The site on this YozE SAM-like domain-containing protein from Gammaproteobacteria poses a mixed chemical problem. Its helices expose aliphatic side chains among glutamines and charged residues, and the adjoining loops add further charges. An antibody Fv must cover the nonpolar surface while accommodating the polar groups around it.

Target: MNEKTERYADEMFPSDYESWRYCIEGKCGQSLTPEFLQARIAILGDPHHEESRRFASLYGEPWREQVLAWFQRAADEAR

Starting Fv: VH: QVQLQESGPGLVKPSQTLSLTCSFSGFSFSTDVFWLGWIRQPSGKGLEWLAYIFFTGSTYYNPSLKSRLTISKDTSKNQVSLKITSVTAADTAVYFCARLRVFYFSYWGQGTLVTVSS VL: DIQMTQSTSSLSASVGDRVTITCRASQRINDEVAWYQQKPGKAVKLLIYYESSLQSGVPSRFSGSGSGTDYTLTISSLQQEDFATYFCQQYSGGRYTFGQGTKLEIK

Structure prediction before any mutation:
């Protein structure tokens, strides 16, 4: 019970870019297309956007910045 | 095609407000997702980031200078401006405008020298 | 803030030399390092981002490497146009820190 919950909690907060990318593409099945990445960056790059405010409220501002940076890295690689 | 050009006063007296403008082309507030920011370099010294603004208008400031800085945009002119209040000789530097992507500054202007002197 | 230190402020070399410029972070960073070339009166030019990725239009003689706290920029065969000042830069937590610069001079 606790072991399953702890494992999923660890997967919710990836420790590096490759783990994060695998969670998005592999587990969620979301392709990291240039269009998708630009849309995510436009949202998470604006702290006034409703989704960004909710994200920061739930997970903290440092985590929002880290995830934004990973979306930007993925966008740079997709070029 | 991406170009950035800084303009500034050249000379500013101590205690005054320094105003800088970055004009850019090859991208725009209406078509692109970007950050644009300011970096300065005192003579013979290293680079110091000052502030940046997201295309939506959200602003970010270097905490060590935040109380004296204001960054703003003019969407219709494709311009970004920086104001630094209460300047001293320590604010004498070459000021660069640069487009950035979260981790790094991808395109830079040539810089404009601002001297703070009586 | 994380400090970036370039211990060598000036380096003399000849055309054709292999040149290595180093940068040390005050704590571990996640390879979020960029390198820049600065020439007097010209716009600063991005060379390397994400520690080792080469910016479009930058000659392949430029390369980046490193991990943890120690990062290097290498020019495999120095050309006349490569005499300039080189800066490293890191990003963390919405903040950018630059090294002091290393001036590469003709010998």
């Amino acid at each position: 019970m606790n072991e399953k919950t702890e494992r999923y909690a660890d997967e919710m907060f990836p420790s590096d870019y490759e783990s994060w990318r695998y969670c998005i593409e592999g587990k969620c099945g979301q392709s990291l297309t240039p269009e998708f990445l630009q849309a995510r960056i436009a949202i998470l790059g604006d702290p006034h956007h409703e989704e960004s405010r909710r994200f920061a409220s739930l997970y903290g501002e440092p985590w929002r910045e880290q995830v934004l940076a990973w979306f930007q890295r993925a966008a740079d690689e997709a070029r | 095609q991406v170009q950035l050009q800084e303009s500034g006063p050249g000379l500013v007296k101590p205690s005054q407000t320094l105003s800088l403008t970055c004009s850019f082309s090859g991208f725009s507030f209406s078509t692109d997702v970007f950050w644009l920011g300011w970096i300065r370099q005192p003579s013979g010294k290293g680079l110091e980031w000052l502030a940046y603004i997201f295309f939506t208008g959200s602003t970010y400031y270097n905490p060590s200078l935040k109380s004296r800085l204001t960054i703003s945009k003019d969407t219709s002119k494709n311009q970004v401006s920086l104001k630094i209040t209460s300047v001293t000789a320590a604010d004498t530097a070459v000021y660069f405008c640069a487009r950035l992507r979260v981790f790094y500054f991808s395109y830079w202007g040539q810089g404009t020298l601002v001297t703070v002197s009586s | 803030d994380i400090q970036m230190t370039q211990s060598t402020s000036s380096l003399s070399a000849s055309v054709g030399d292999r040149v290595t410029i180093t940068c040390r972070a005050s704590q571990r960073i996640n390879d979020e390092v960029a390198w820049y070339q600065q020439k007097p009166g010209k716009a600063v030019k991005l060379l390397i981002y994400y520690e080792s990725s080469l910016q479009s239009g930058v000659p392949s003689r430029f390369s980046g490497s490193g991990s943890g706290t120690d990062y290097t920029l290498t020019i495999s065969s120095l050309q006349q146009e490569d005499f300039a000042t080189y800066f490293c830069q890191q990003y963390s937590g919405g903040r950018y820190t630059f090294g002091q610069g290393t001036k590469l001079e003709i010998k």

Every structure and binding effect here is computed, and none is measured. Numbering runs sequentially along each chain rather than by an antibody scheme, and binder positions are marked VH or VL. Each mutant is built on the current lead, initially the starting Fv, and compared with it.

## VH V33Q

With VH V33Q, the Fv is predicted to bind less strongly. This CDR-H1 valine rests against target Q38, I41 and A42, whereas the glutamine mutant cannot be placed reliably. A longer, polar side chain probably suits this largely aliphatic patch poorly.

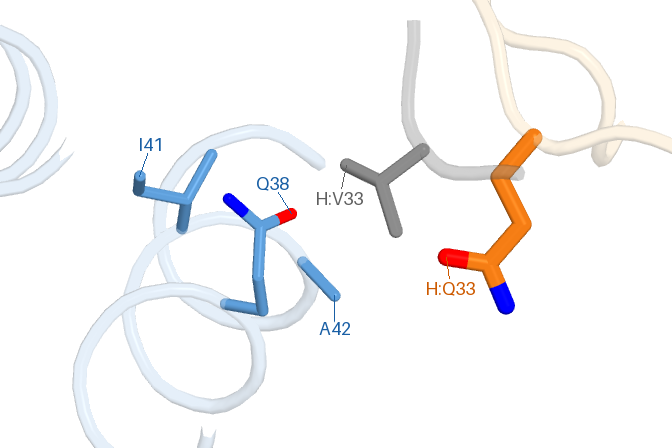
VH V33Q beside target Q38, I41 and A42, with the old side chain gray, the new one orange and target residues blue. Only one of the repeated predictions is pictured each time, with dashes for its possible hydrogen bonds; the discussion ignores those that don't recur across predictions.

## VH S58N

VH S58N is predicted to be detrimental to binding relative to the current lead. In CDR-H2, the serine hydrogen-bonds to target D46 and lies against P47. The mutant's pose is uncertain, but the larger amide may be unable to reproduce that short hydroxyl contact.

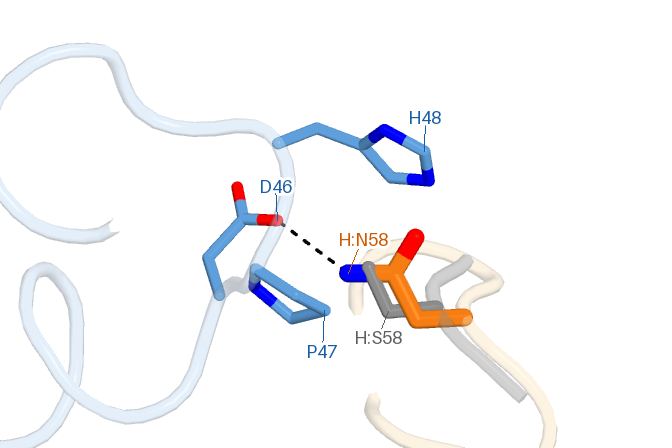
VH S58N with target D46, P47 and H48.

## VH Y104T

Given VH Y104T, the mutant is expected to fall short of the current lead. The CDR-H3 tyrosine leans on target D76 and hydrogen-bonds to it. No dependable pose emerges with threonine, which keeps a hydroxyl but presumably lacks the reach.

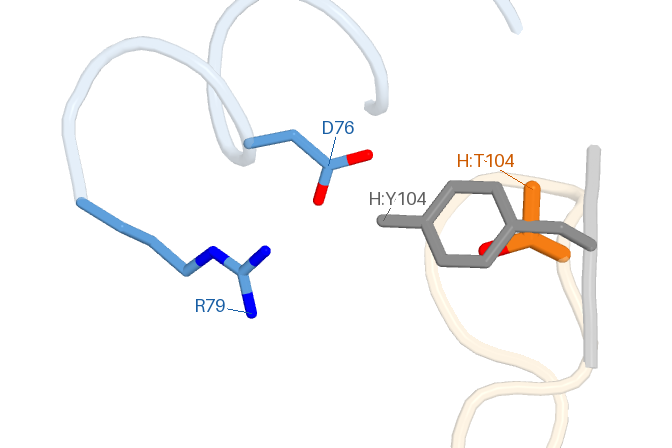
VH Y104T laid onto the earlier design's pose, with target D76 and R79.

## VL Y50L

The computed binding outlook for VL Y50L is negative. This CDR-L2 tyrosine lies against target R73 and D76 and hydrogen-bonds to the aspartate. Leucine's contacts are unresolved; it offers neither a flat ring nor a hydroxyl, and either loss could matter.

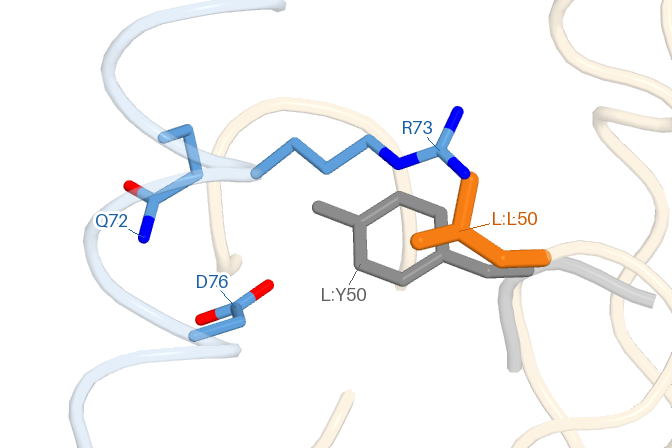
VL Y50L overlaid on the earlier design's pose, with target Q72, R73 and D76.

## VH F54R

If the Fv is given VH F54R, it is predicted to bind worse. The CDR-H2 phenylalanine covers target A42, G45 and D46, where a helix gives way to a loop. The mutant has no trustworthy pose. Arginine could in principle pair with the aspartate, but a ring seems the better cover for such small residues.

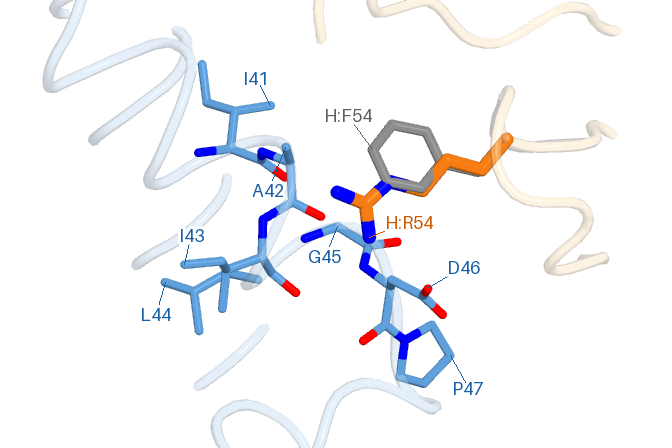
VH F54R laid onto the earlier design's pose, with target residues I41 through P47.

## VH S58T

Swapping in VH S58T is predicted to weaken binding. Threonine retains the hydroxyl that serine offers target D46, but adds a methyl near P47, and its placement is uncertain. Since asparagine also loses ground, the position may have little room beyond serine.

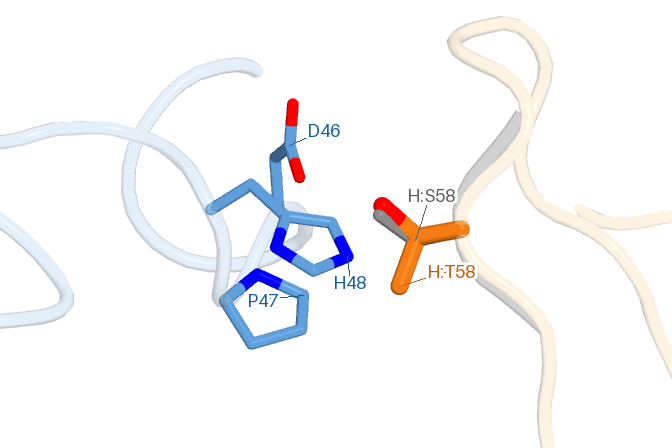
VH S58T overlaid on the earlier design's pose, with target D46, P47 and H48.

## VL Y50F

Relative to the current lead, VL Y50F is expected to harm binding. Phenylalanine keeps the ring that meets target R73 but cannot hydrogen-bond to D76. Although the mutant's geometry is unresolved, this result and the leucine result together suggest that the hydroxyl matters. The starting Fv remains the current lead.

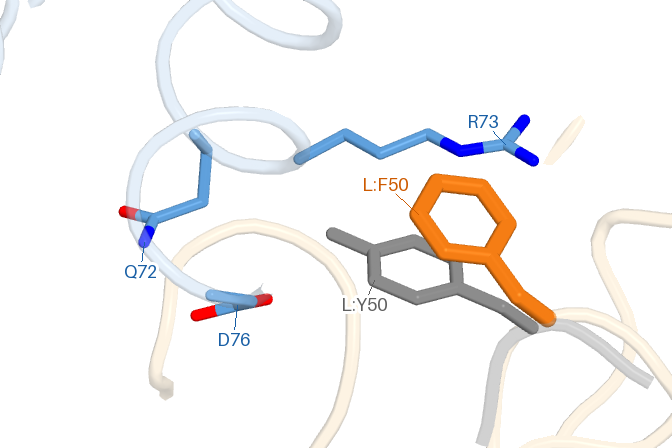
VL Y50F laid onto the earlier design's pose, with target Q72, R73 and D76.

## VH L36V

Given VH L36V, the mutant is expected to surpass the current lead. Neither residue at this CDR-H1 position keeps contact with the target, so contacts do not explain the gain. An indirect effect on the loop's shape is possible. The swap is carried forward.

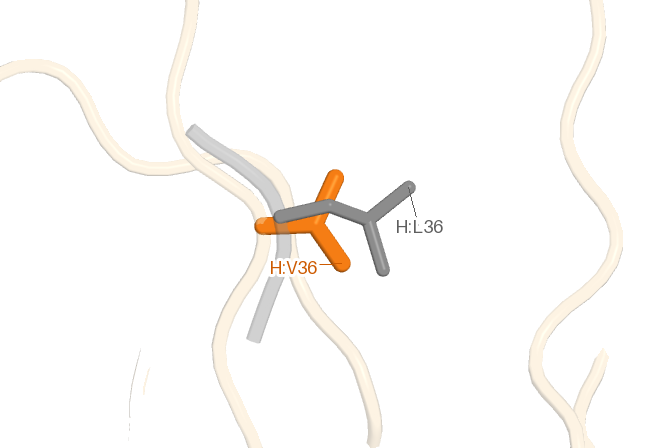
VH L36V, with no target residue close enough to be drawn.

## VH W35A

For VH W35A, the predicted binding outlook is strongly negative. In the current lead, this CDR-H1 tryptophan spans target I41, G45 and L68, bridging two helical stretches. The alanine mutant yields no reliable pose, and a lone methyl probably leaves most of that nonpolar surface uncovered.

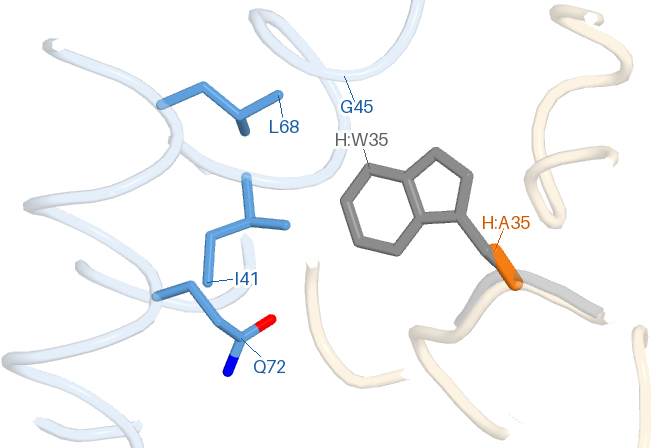
VH W35A overlaid on the earlier design's pose, with target I41, G45, L68 and Q72.

## VH Y104F

If the Fv receives VH Y104F, it is expected to bind far worse. The tyrosine's one steady contact in the current lead is its hydrogen bond to target D76. Where phenylalanine sits is unclear, but only the hydroxyl is removed, which points to that bond as important.

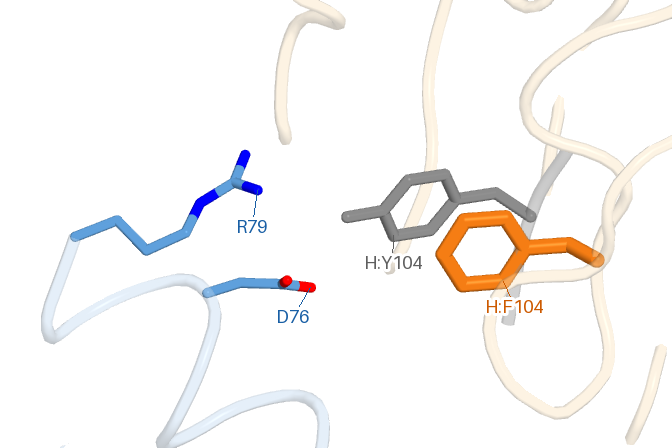
VH Y104F with target D76 and R79.

## VH Y104H

With VH Y104H, the Fv is predicted to bind much less strongly. Histidine can donate a hydrogen bond, yet no convincing pose shows it replacing tyrosine's bond to target D76. All three substitutions here fit a need for a hydroxyl held at the full length of a tyrosine.

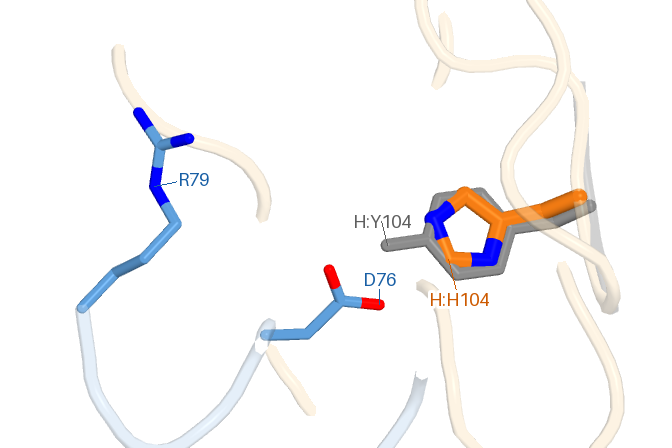
VH Y104H with target D76 and R79.

## VH Y60K

VH Y60K is predicted to benefit binding greatly. This CDR-H2 tyrosine hydrogen-bonds to the backbone of target G45 in the starting Fv but has no lasting contact in the current lead. Lysine forms a salt bridge with target E65, and elsewhere VL E32 gains a hydrogen bond to target Q66. Turning an idle position into a charge pair plausibly drives the gain, perhaps helped by the second contact. This mutant becomes the current lead.

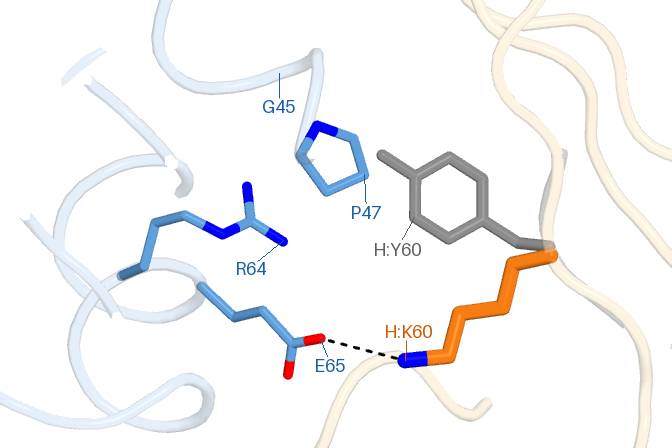
VH Y60K with target G45, P47, R64 and E65.

## VH F103T

Given VH F103T, the mutant is expected to bind better than the current lead. The CDR-H3 phenylalanine, which meets target A69 in the starting Fv, no longer holds a steady contact, and threonine only grazes that alanine. Contacts therefore explain little, though shedding a bulky, underused ring may help the loop settle. The swap is kept.

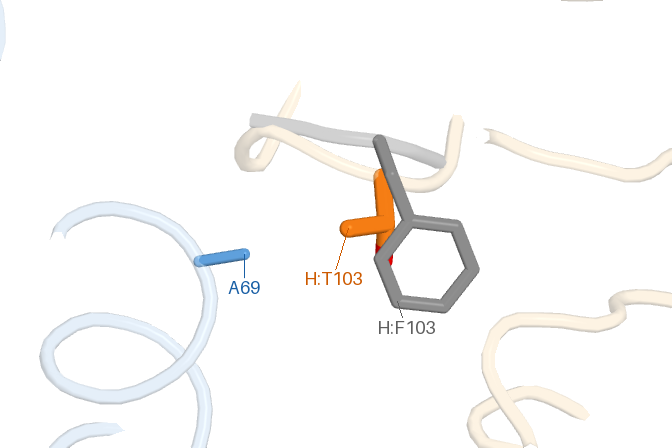
VH F103T with target A69.

## VL Y50D

The computed binding outlook for VL Y50D is sharply negative. The tyrosine now hydrogen-bonds to both target D76 and the backbone of R73 while resting against both residues. Aspartate loses these contacts and puts a negative charge near D76, so repulsion probably compounds the loss.

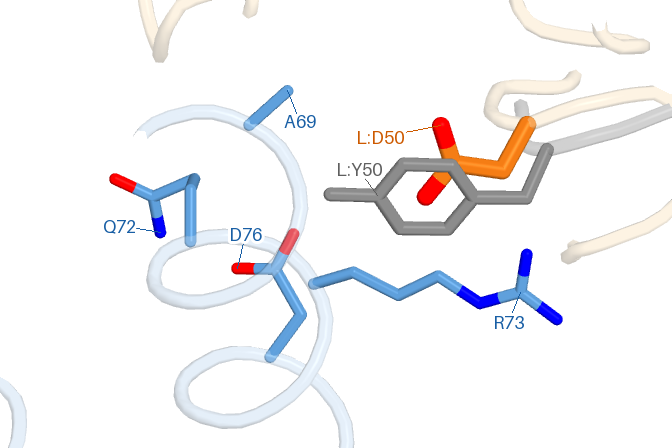
VL Y50D with target A69, Q72, R73 and D76.

## VH T56Y

If the Fv is given VH T56Y, it is predicted to bind worse. The CDR-H2 threonine sits against target D46 and hydrogen-bonds to it, whereas tyrosine merely brushes A42 and D46. The long ring appears to carry its hydroxyl out of position for this close partner.

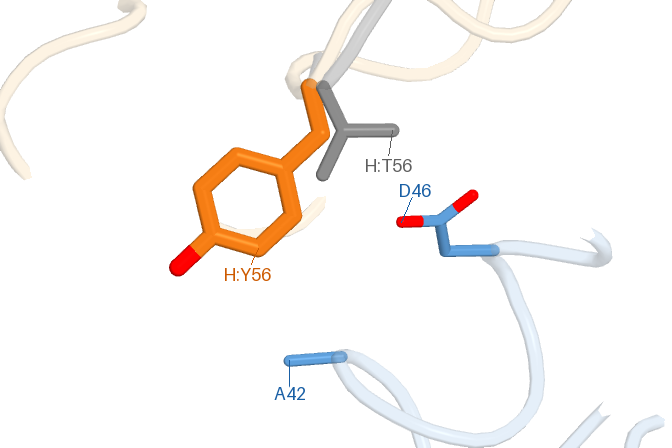
VH T56Y with target A42 and D46.

## VL E32F

With VL E32F, the Fv is predicted to bind about as strongly as before. The CDR-L1 glutamate hydrogen-bonds to target Q66, while phenylalanine settles against target A69 instead. The new nonpolar contact may roughly offset the lost polar one. The swap is not carried forward.

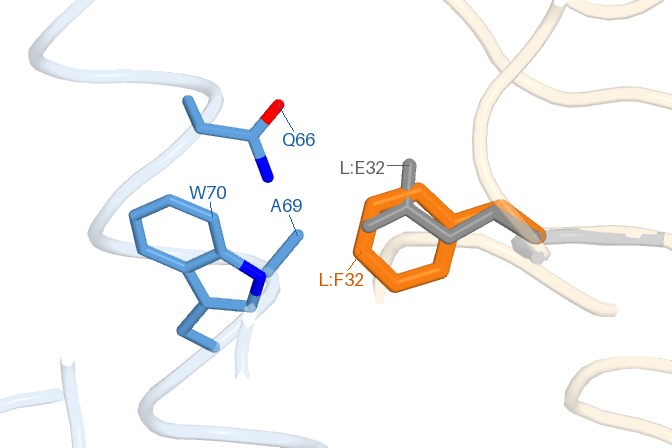
VL E32F with target Q66, A69 and W70.

## The resulting Fv

The best design overall carries VH L36V + VH Y60K + VH F103T. It is predicted to bind far better than the starting Fv, and its interface is modelled with confidence.

Final Fv: VH: QVQLQESGPGLVKPSQTLSLTCSFSGFSFSTDVFWVGWIRQPSGKGLEWLAYIFFTGSTKYNPSLKSRLTISKDTSKNQVSLKITSVTAADTAVYFCARLRVTYFSYWGQGTLVTVSS VL: DIQMTQSTSSLSASVGDRVTITCRASQRINDEVAWYQQKPGKAVKLLIYYESSLQSGVPSRFSGSGSGTDYTLTISSLQQEDFATYFCQQYSGGRYTFGQGTKLEIK

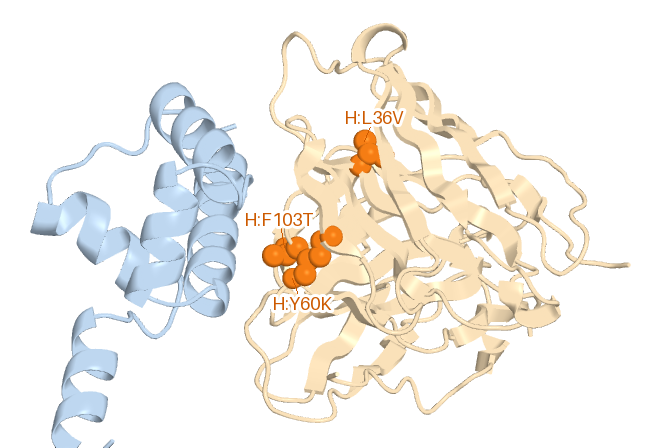
The whole final complex, with the target pale blue, the binder pale orange and the side chains of VH L36V + VH Y60K + VH F103T as orange spheres.

## What the target asks of a binder

The predictions favor nonpolar cover over target I41, A42, G45 and L68, supplied by compact VH V33 and the broad rings of VH W35 and VH F54. Around that patch, they favor a suitable partner for each of three acids. Target D46 takes short hydroxyl side chains at VH T56 and VH S58. Target D76 takes the longer reach of VH Y104 and VL Y50, alongside a salt bridge from the untested VH R101. Target E65 takes a positive charge from VH K60.

Where direct contact is scant, the smaller VH V36 and VH T103 are preferred for reasons that remain uncertain, while VL position 32 accepts glutamate or phenylalanine about equally. The predictions argue against putting long polar side chains on the nonpolar patch, cutting back the tryptophan, enlarging the partners of target D46, removing either tyrosine hydroxyl at target D76, or placing an acid beside that aspartate.